User: The target is a pyridoxamine 5'-phosphate oxidase family protein: MANFNEYVAAAGQLLVMATAVDNQPSTRIMGFAQSTEAPNKWYLVTDPASAKVAELDANSKVAFNTMMGEGGRRISSNKGTLVRSEKTWADVKHYFEENKGFMAGHPTPEQEIILELTFPSALLASFVEAPEVINF

The starting binder is a nanobody, numbered sequentially: QVQLVESGGGLVQAGGSLRLSCAASGSIRTIYDAGWYRQAPGKQREVVATSFSDGSTYYADSVKGRFTISRDNDKNTVDLQMNNLKPEDTADYYCRALVWRPDGDAYFYWGQGTQVTVSS

Backbone model:
Amino acid sequence: MANFNEYVAAAGQLLVMATAVDNQPSTRIMGFAQSTEAPNKWYLVTDPASAKVAELDANSKVAFNTMMGEGGRRISSNKGTLVRSEKTWADVKHYFEENKGFMAGHPTPEQEIILELTFPSALLASFVEAPEVINF
Amino acid sequence: QVQLVESGGGLVQAGGSLRLSCAASGSIRTIYDAGWYRQAPGKQREVVATSFSDGSTYYADSVKGRFTISRDNDKNTVDLQMNNLKPEDTADYYCRALVWRPDGDAYFYWGQGTQVTVSS
């Protein structure tokens, strides 16, 4: 079994997030962090007033693909669920605060909300080894 | 709406220098990763240099030691100083950047390009 956490480390901390409402998909790039609570529970930060939050309230089903890292390593899932978290920035900031690029994009994260991404399975893909589906 | 606009291209003698500038304008919070690419006639577009958000840089072997990428996040610019230019540096040069929008989302943008011609 490929080490899922090895792919998380290699793939960096950005992903393309796809949402859909009324058969209309939308995408954007977001920062993410893997939680210490579960390998397939990730945190994201977003402006509560943004259109994506209303879309997620209507439809929590999402797909994502991390950006490629070393060896083309990336993680994707078409079976994600993205919902508002009960956690606050204070609860999750330790996952993000050393990421200068993320912090530059989120200068007032205390005024934002936390999203939780979970997924029952993921595809590990790269240029250097065979792809693998991981089930959680 | 976000636009990347390149400037500074032109005709230069071999051994000369040019400075390309890429300015991001529109609804922008800041630039994340950004870089310069080039495409010579009949060739595929290739990376020249990248300025990563962590402060590190990448240079293609063909330009290492001659080109320097720099950025100014306050002005939302990414510049490429090109020294000791050679005829094989002749190409269209394109800026590409990952840009944070005010809503905390990021998107890739390309500029329209600026032509560099190095005469022998």

Reply: All structures and binding changes here are computed predictions, not measurements.

User: What does Y32→N + A106→L + Y107→D do? Binder Y32 touches target L14 and G101, A106 pairs backbones with target I29, and Y107 rests on target R28.

Reply: This variant is predicted to bind better and is carried forward. L106 keeps the backbone hydrogen bond and adds target L14, while N32 only grazes G101 and D107 has no stable partner. Binder R29 trades target P107 for a salt bridge with E112, and binder W100 trades target L14 for F102. Leucine's larger nonpolar surface may help, but no substitution is isolated.

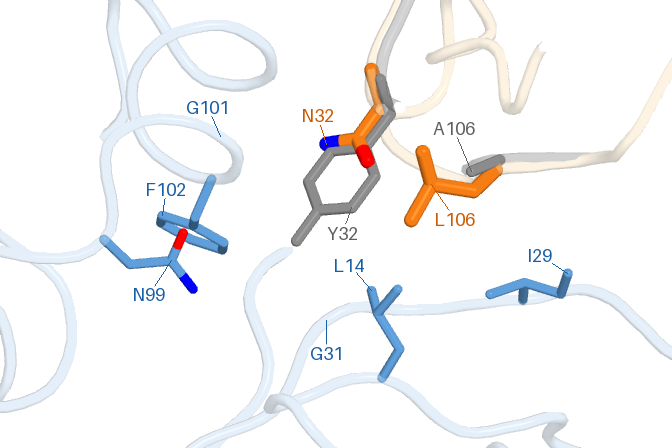
A106→L and Y32→N near target L14, I29 and G101, with old side chains gray, new ones orange and target residues blue. Each close-up shows one of several predicted models, with close polar atoms joined by dashes; only those that persist from model to model count as bonds in the text.

User: And R29→A? The arginine bonds to target E112 and the backbone of target G105.

Reply: It is predicted to bind far worse, so R29 stays. No reliable complex emerges, probably because alanine can make neither bond.

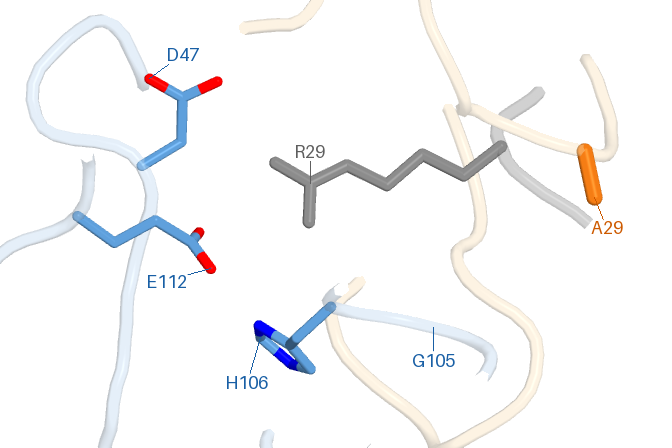
R29→A near target G105, H106 and E112.

User: What about F52→Y + Y58→D? Neither residue consistently touches the target.

Reply: The pair is predicted to bind better and joins the best design so far. Both positions remain without lasting contacts, while binder L106 shifts from target L14 to M30. The contacts don't explain the gain.

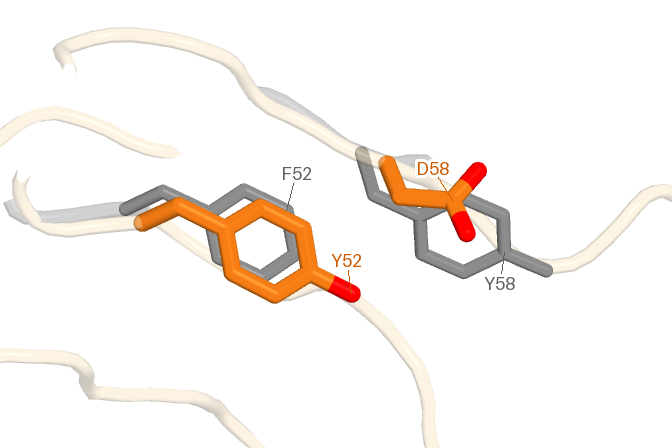
F52→Y and Y58→D, with no target residue close enough to show.

User: And S53→D + F108→L? S53 brushes target K100 and G101, and F108 lies against target I29 and M67.

Reply: This one is predicted to bind far worse and is dropped. Its placement is uncertain. Losing the ring against two hydrophobic residues could be responsible, as could the added charge.

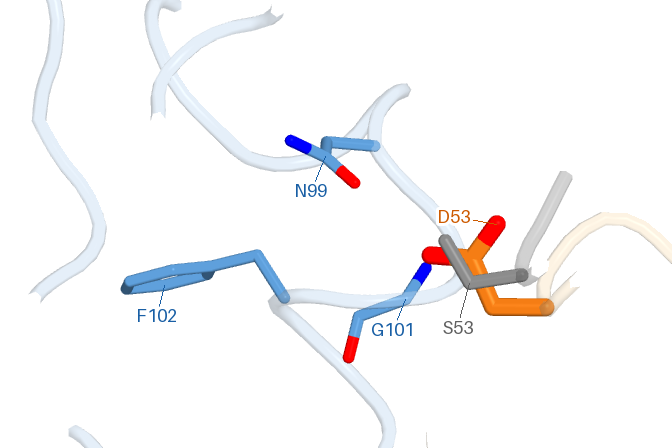
S53→D near target N99, G101 and F102.

User: How about S53→G + D105→E + L106→V? Besides serine's light contacts, D105 touches target R28 and salt-bridges K52, while L106 meets target I29 and M30.

Reply: Together they are predicted to bind far worse, and none is kept. No dependable binding mode appears. A longer acid might misalign the salt bridge, or valine might reach too little hydrophobic surface.

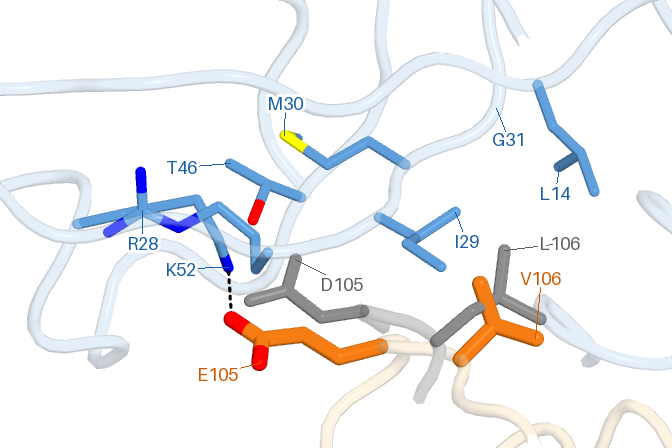
D105→E and L106→V near target R28, I29 and K52.

User: What of S53→E + D105→Y, replacing the serine beside target G101 and the aspartate paired with target K52?

Reply: The variant is predicted to bind far worse and is set aside. It finds no convincing position. Tyrosine cannot form the salt bridge, though the glutamate may also contribute.

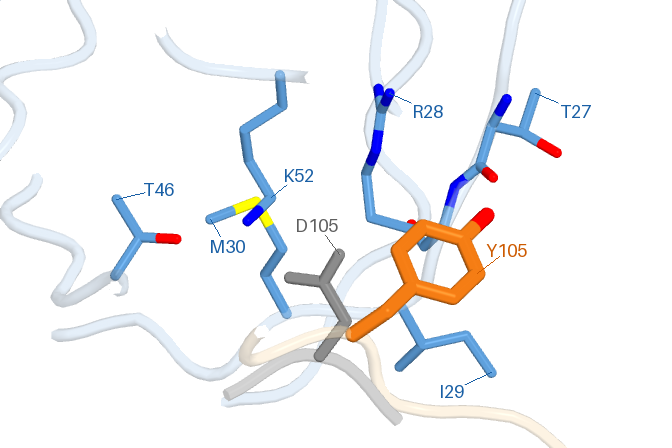
D105→Y, overlaid on the earlier design's pose, near target R28 and K52.

User: And R29→K? Here the arginine bonds to target G105, H106 and E112.

Reply: Lysine is predicted to bind far worse, so arginine remains. The complex is poorly defined, suggesting that charge alone is insufficient without arginine's reach and multiple hydrogen-bond donors.

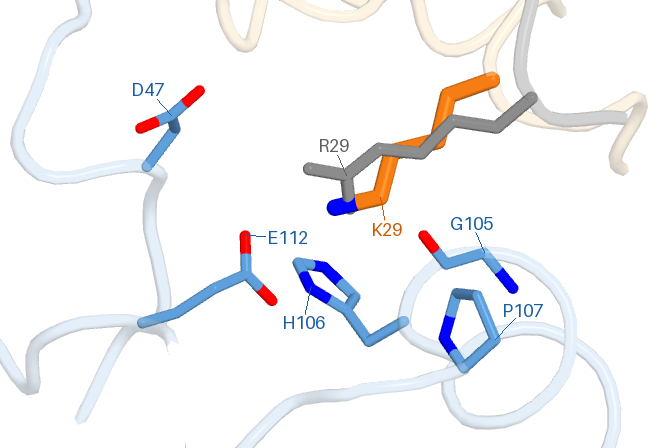
R29→K, overlaid on the earlier design's pose, near target G105, H106 and E112.

User: What about N32→Y + Y52→F + D107→E? N32 skims target L14 and G101, and the others lack stable contacts.

Reply: This combination is predicted to bind better. The best design so far now differs from the start by Y58→D + A106→L + Y107→E. The restored Y32 sits against target L14 and G101, and binder L106 returns from target M30 to L14. F52 and E107 have no regular partners, so the tyrosine's coverage is a plausible but unproven cause.

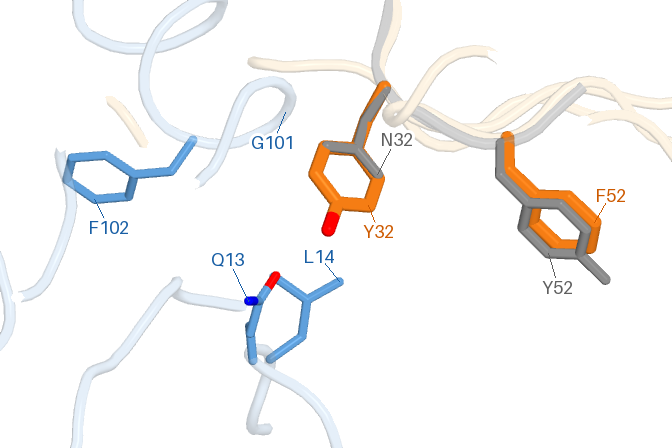
N32→Y and Y52→F near target L14 and G101.

User: And D54→Q + L106→I? D54 grazes target K100, while L106 contacts target L14 and I29.

Reply: They are predicted to bind far worse and are discarded. Q54 hydrogen-bonds to target N99 and the K100 backbone, I106 keeps leucine's contacts, and binder W100 settles against target G101. However, binder F108 loses target I29 and M67. That hydrophobic loss may outweigh the new bonds, though either substitution could cause it.

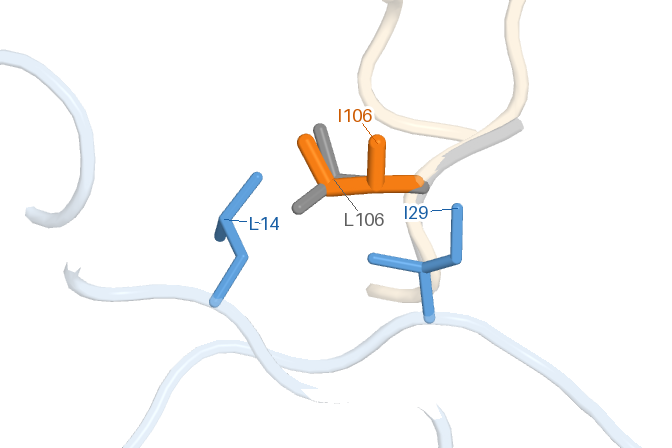
L106→I near target L14 and I29.

User: How does W100→F + D105→Y + F108→I fare? W100 hydrogen-bonds to target G101's backbone and touches F102, G105 and H106. D105 meets target R28 and K52, and F108 covers target I29 and M67.

Reply: It is predicted to bind far worse and isn't retained. No trustworthy arrangement results. An indole hydrogen bond, a salt bridge and an aromatic contact are removed together, so their costs can't be separated.

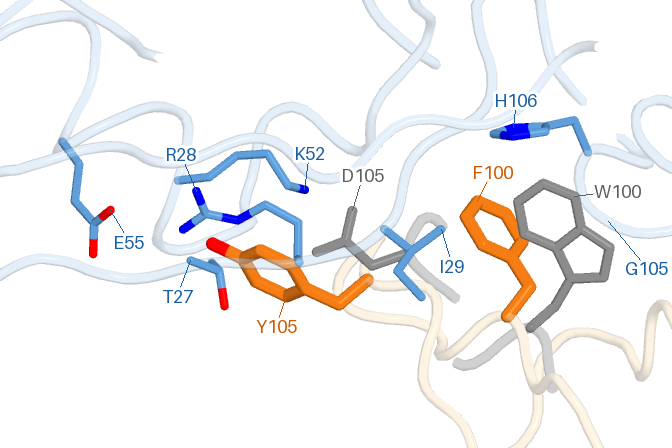
W100→F and D105→Y, overlaid on the earlier design's pose, near target R28, K52 and H106.

User: And Y32→F + G104→R + F108→W? Y32 touches target L14 and G101, G104 brushes target H106, and F108 touches target I29 and M67.

Reply: These are predicted to bind far worse and are left behind. The model cannot place the binder reliably. Arginine or tryptophan may crowd the interface, or tyrosine's hydroxyl may matter.

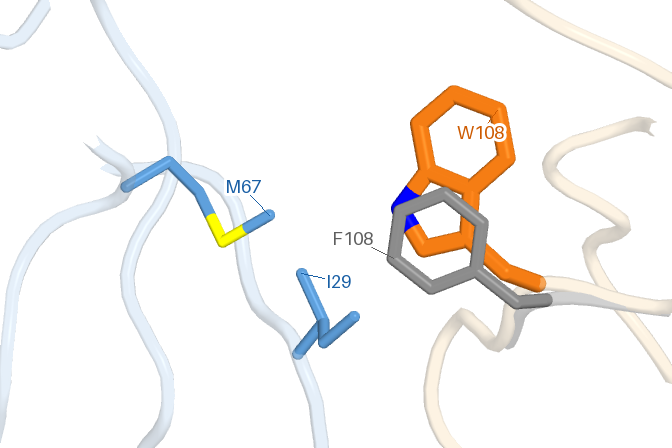
F108→W near target I29 and M67.

User: What about S53→D + F108→A, changing the serine beside target G101 and the ring on target I29 and M67?

Reply: This variant is predicted to bind worse and is dropped. D53 rests against target G101, but A108 loses the hydrophobic contacts, a likely cost. Alongside the same D53, leucine fares worse than alanine, so size alone doesn't explain position 108.

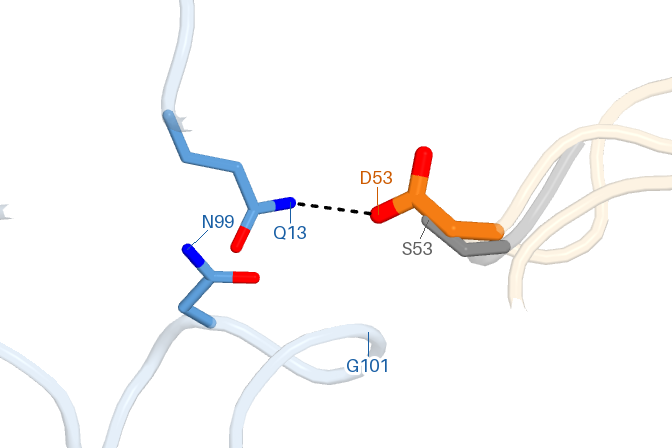
S53→D near target Q13, N99 and G101.

User: And R29→Q + Y32→N? R29 bonds to target G105 and E112, and Y32 covers target L14 and G101.

Reply: The pair is predicted to bind far worse, and neither is kept. No clear complex forms. Since N32 appears in earlier improved designs, losing arginine is the likelier cause.

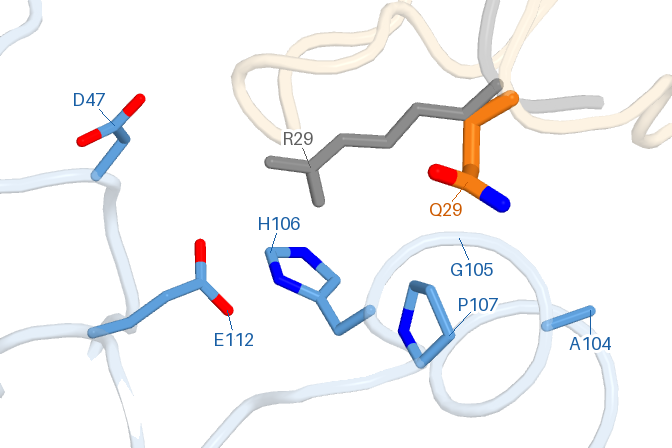
R29→Q near target G105, H106 and E112.

User: What does S53→F do alone, given serine's faint contact with target K100 and G101?

Reply: It is predicted to bind worse, so serine stays. Binder F53 and W100 both press against target G101. These added contacts don't explain the loss, although the site may suit a small residue.

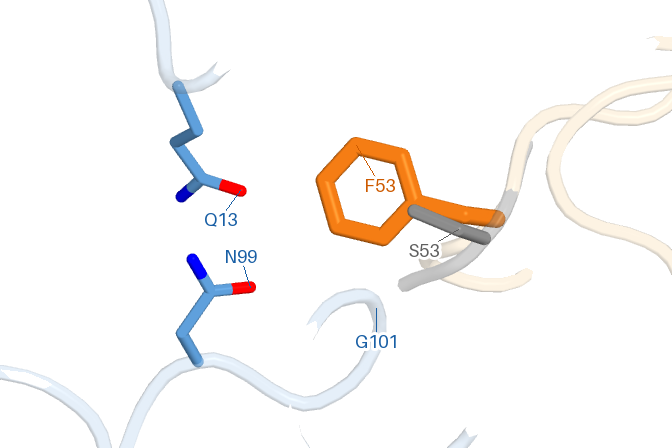
S53→F near target Q13, N99 and G101.

User: And G104→M + D105→S? G104 skims target H106, while D105 engages target R28 and K52.

Reply: The result is predicted to bind worse and isn't adopted. M104 reaches target T46, D47, H106 and E112. S105 keeps R28, and binder D103 takes over the K52 salt bridge. However, binder R29 loses its bridge to E112, W100 loses target F102, and L106 swaps target L14 for M30. Methionine may be displacing useful neighbors.

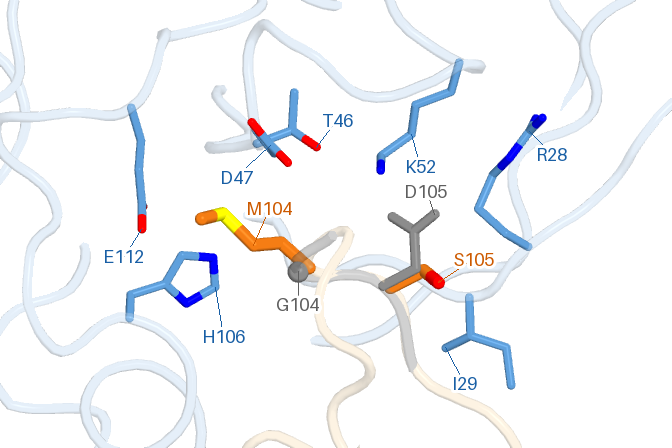
G104→M and D105→S near target T46, K52 and E112.

User: How about T30→L + L106→N? T30 touches target A104, and L106 lies against target L14 and I29.

Reply: That is predicted to bind far worse and is rejected. The binding geometry is unresolved. Polar asparagine probably suits this hydrophobic patch poorly, though L30 could also interfere.

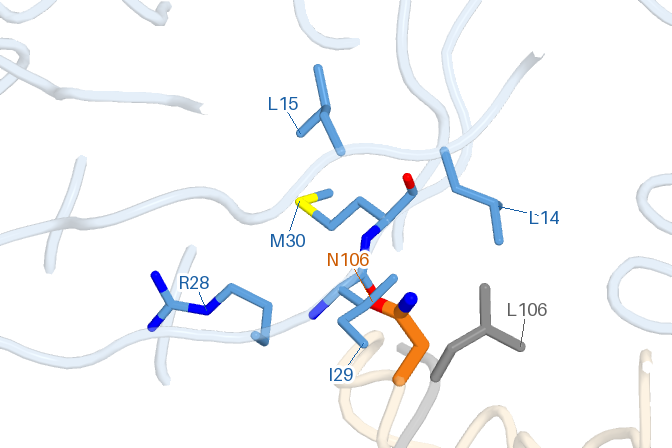
L106→N, overlaid on the earlier design's pose, near target L14, I29 and M30.

User: And G104→A, at the glycine that lightly touches target H106?

Reply: Alanine is predicted to bind better and is kept. It contacts target T46, binder D103 gains backbone hydrogen bonds to target T46 and K52, and binder L106 reaches target M30. A methyl group may fill a small space and steady the loop without methionine's or arginine's bulk.

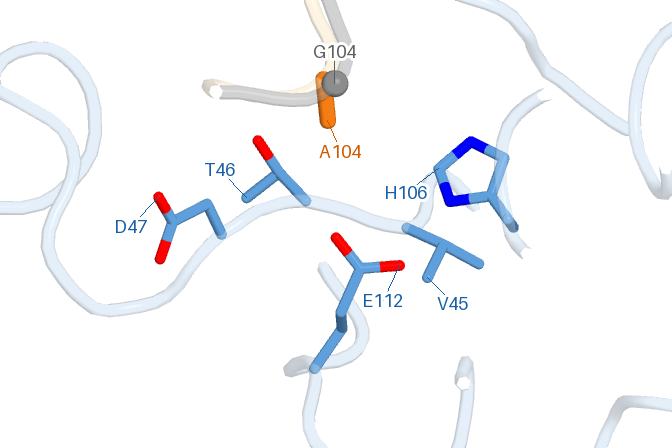
G104→A near target T46, D47 and H106.

User: Which design is best overall?

Reply: The one carrying Y58→D + G104→A + A106→L + Y107→E, which is predicted to bind far better than the start, with a confidently modelled interface: QVQLVESGGGLVQAGGSLRLSCAASGSIRTIYDAGWYRQAPGKQREVVATSFSDGSTDYADSVKGRFTISRDNDKNTVDLQMNNLKPEDTADYYCRALVWRPDADLEFYWGQGTQVTVSS

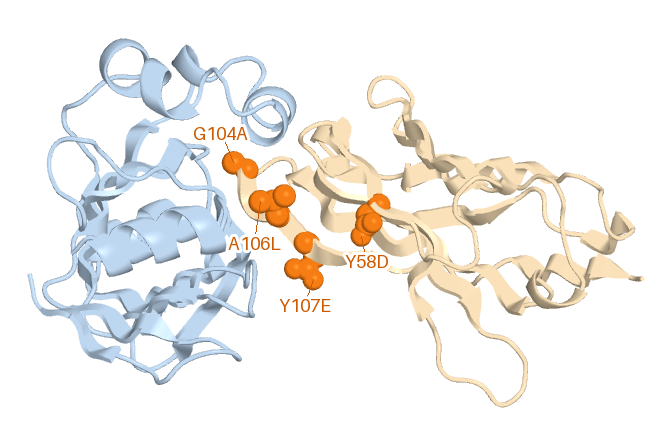
The final complex, with the target pale blue, the binder pale orange and side chains differing from the start as orange spheres.

User: What does this target want from a binder?

Reply: In CDR1, the predictions favor arginine at 29 for target G105 and E112, with T30 and Y32 covering target A104, L14 and G101. In CDR3, they favor tryptophan at 100 along the target's G101–G105 stretch, alanine at 104 against target T46, and aspartate at 105 beside target K52. Hydrophobic L106 and aromatic F108 cover target I29, M30 and M67. Acidic residues at 58 and 107 accompany gains without a clear contact role.

The predictions argue against replacing binder R29, even with lysine, adding bulk at 53 or 104, and disturbing W100, D105, L106 or F108. Only positions 29, 53 and 104 have single-substitution evidence, so the other preferences are less certain.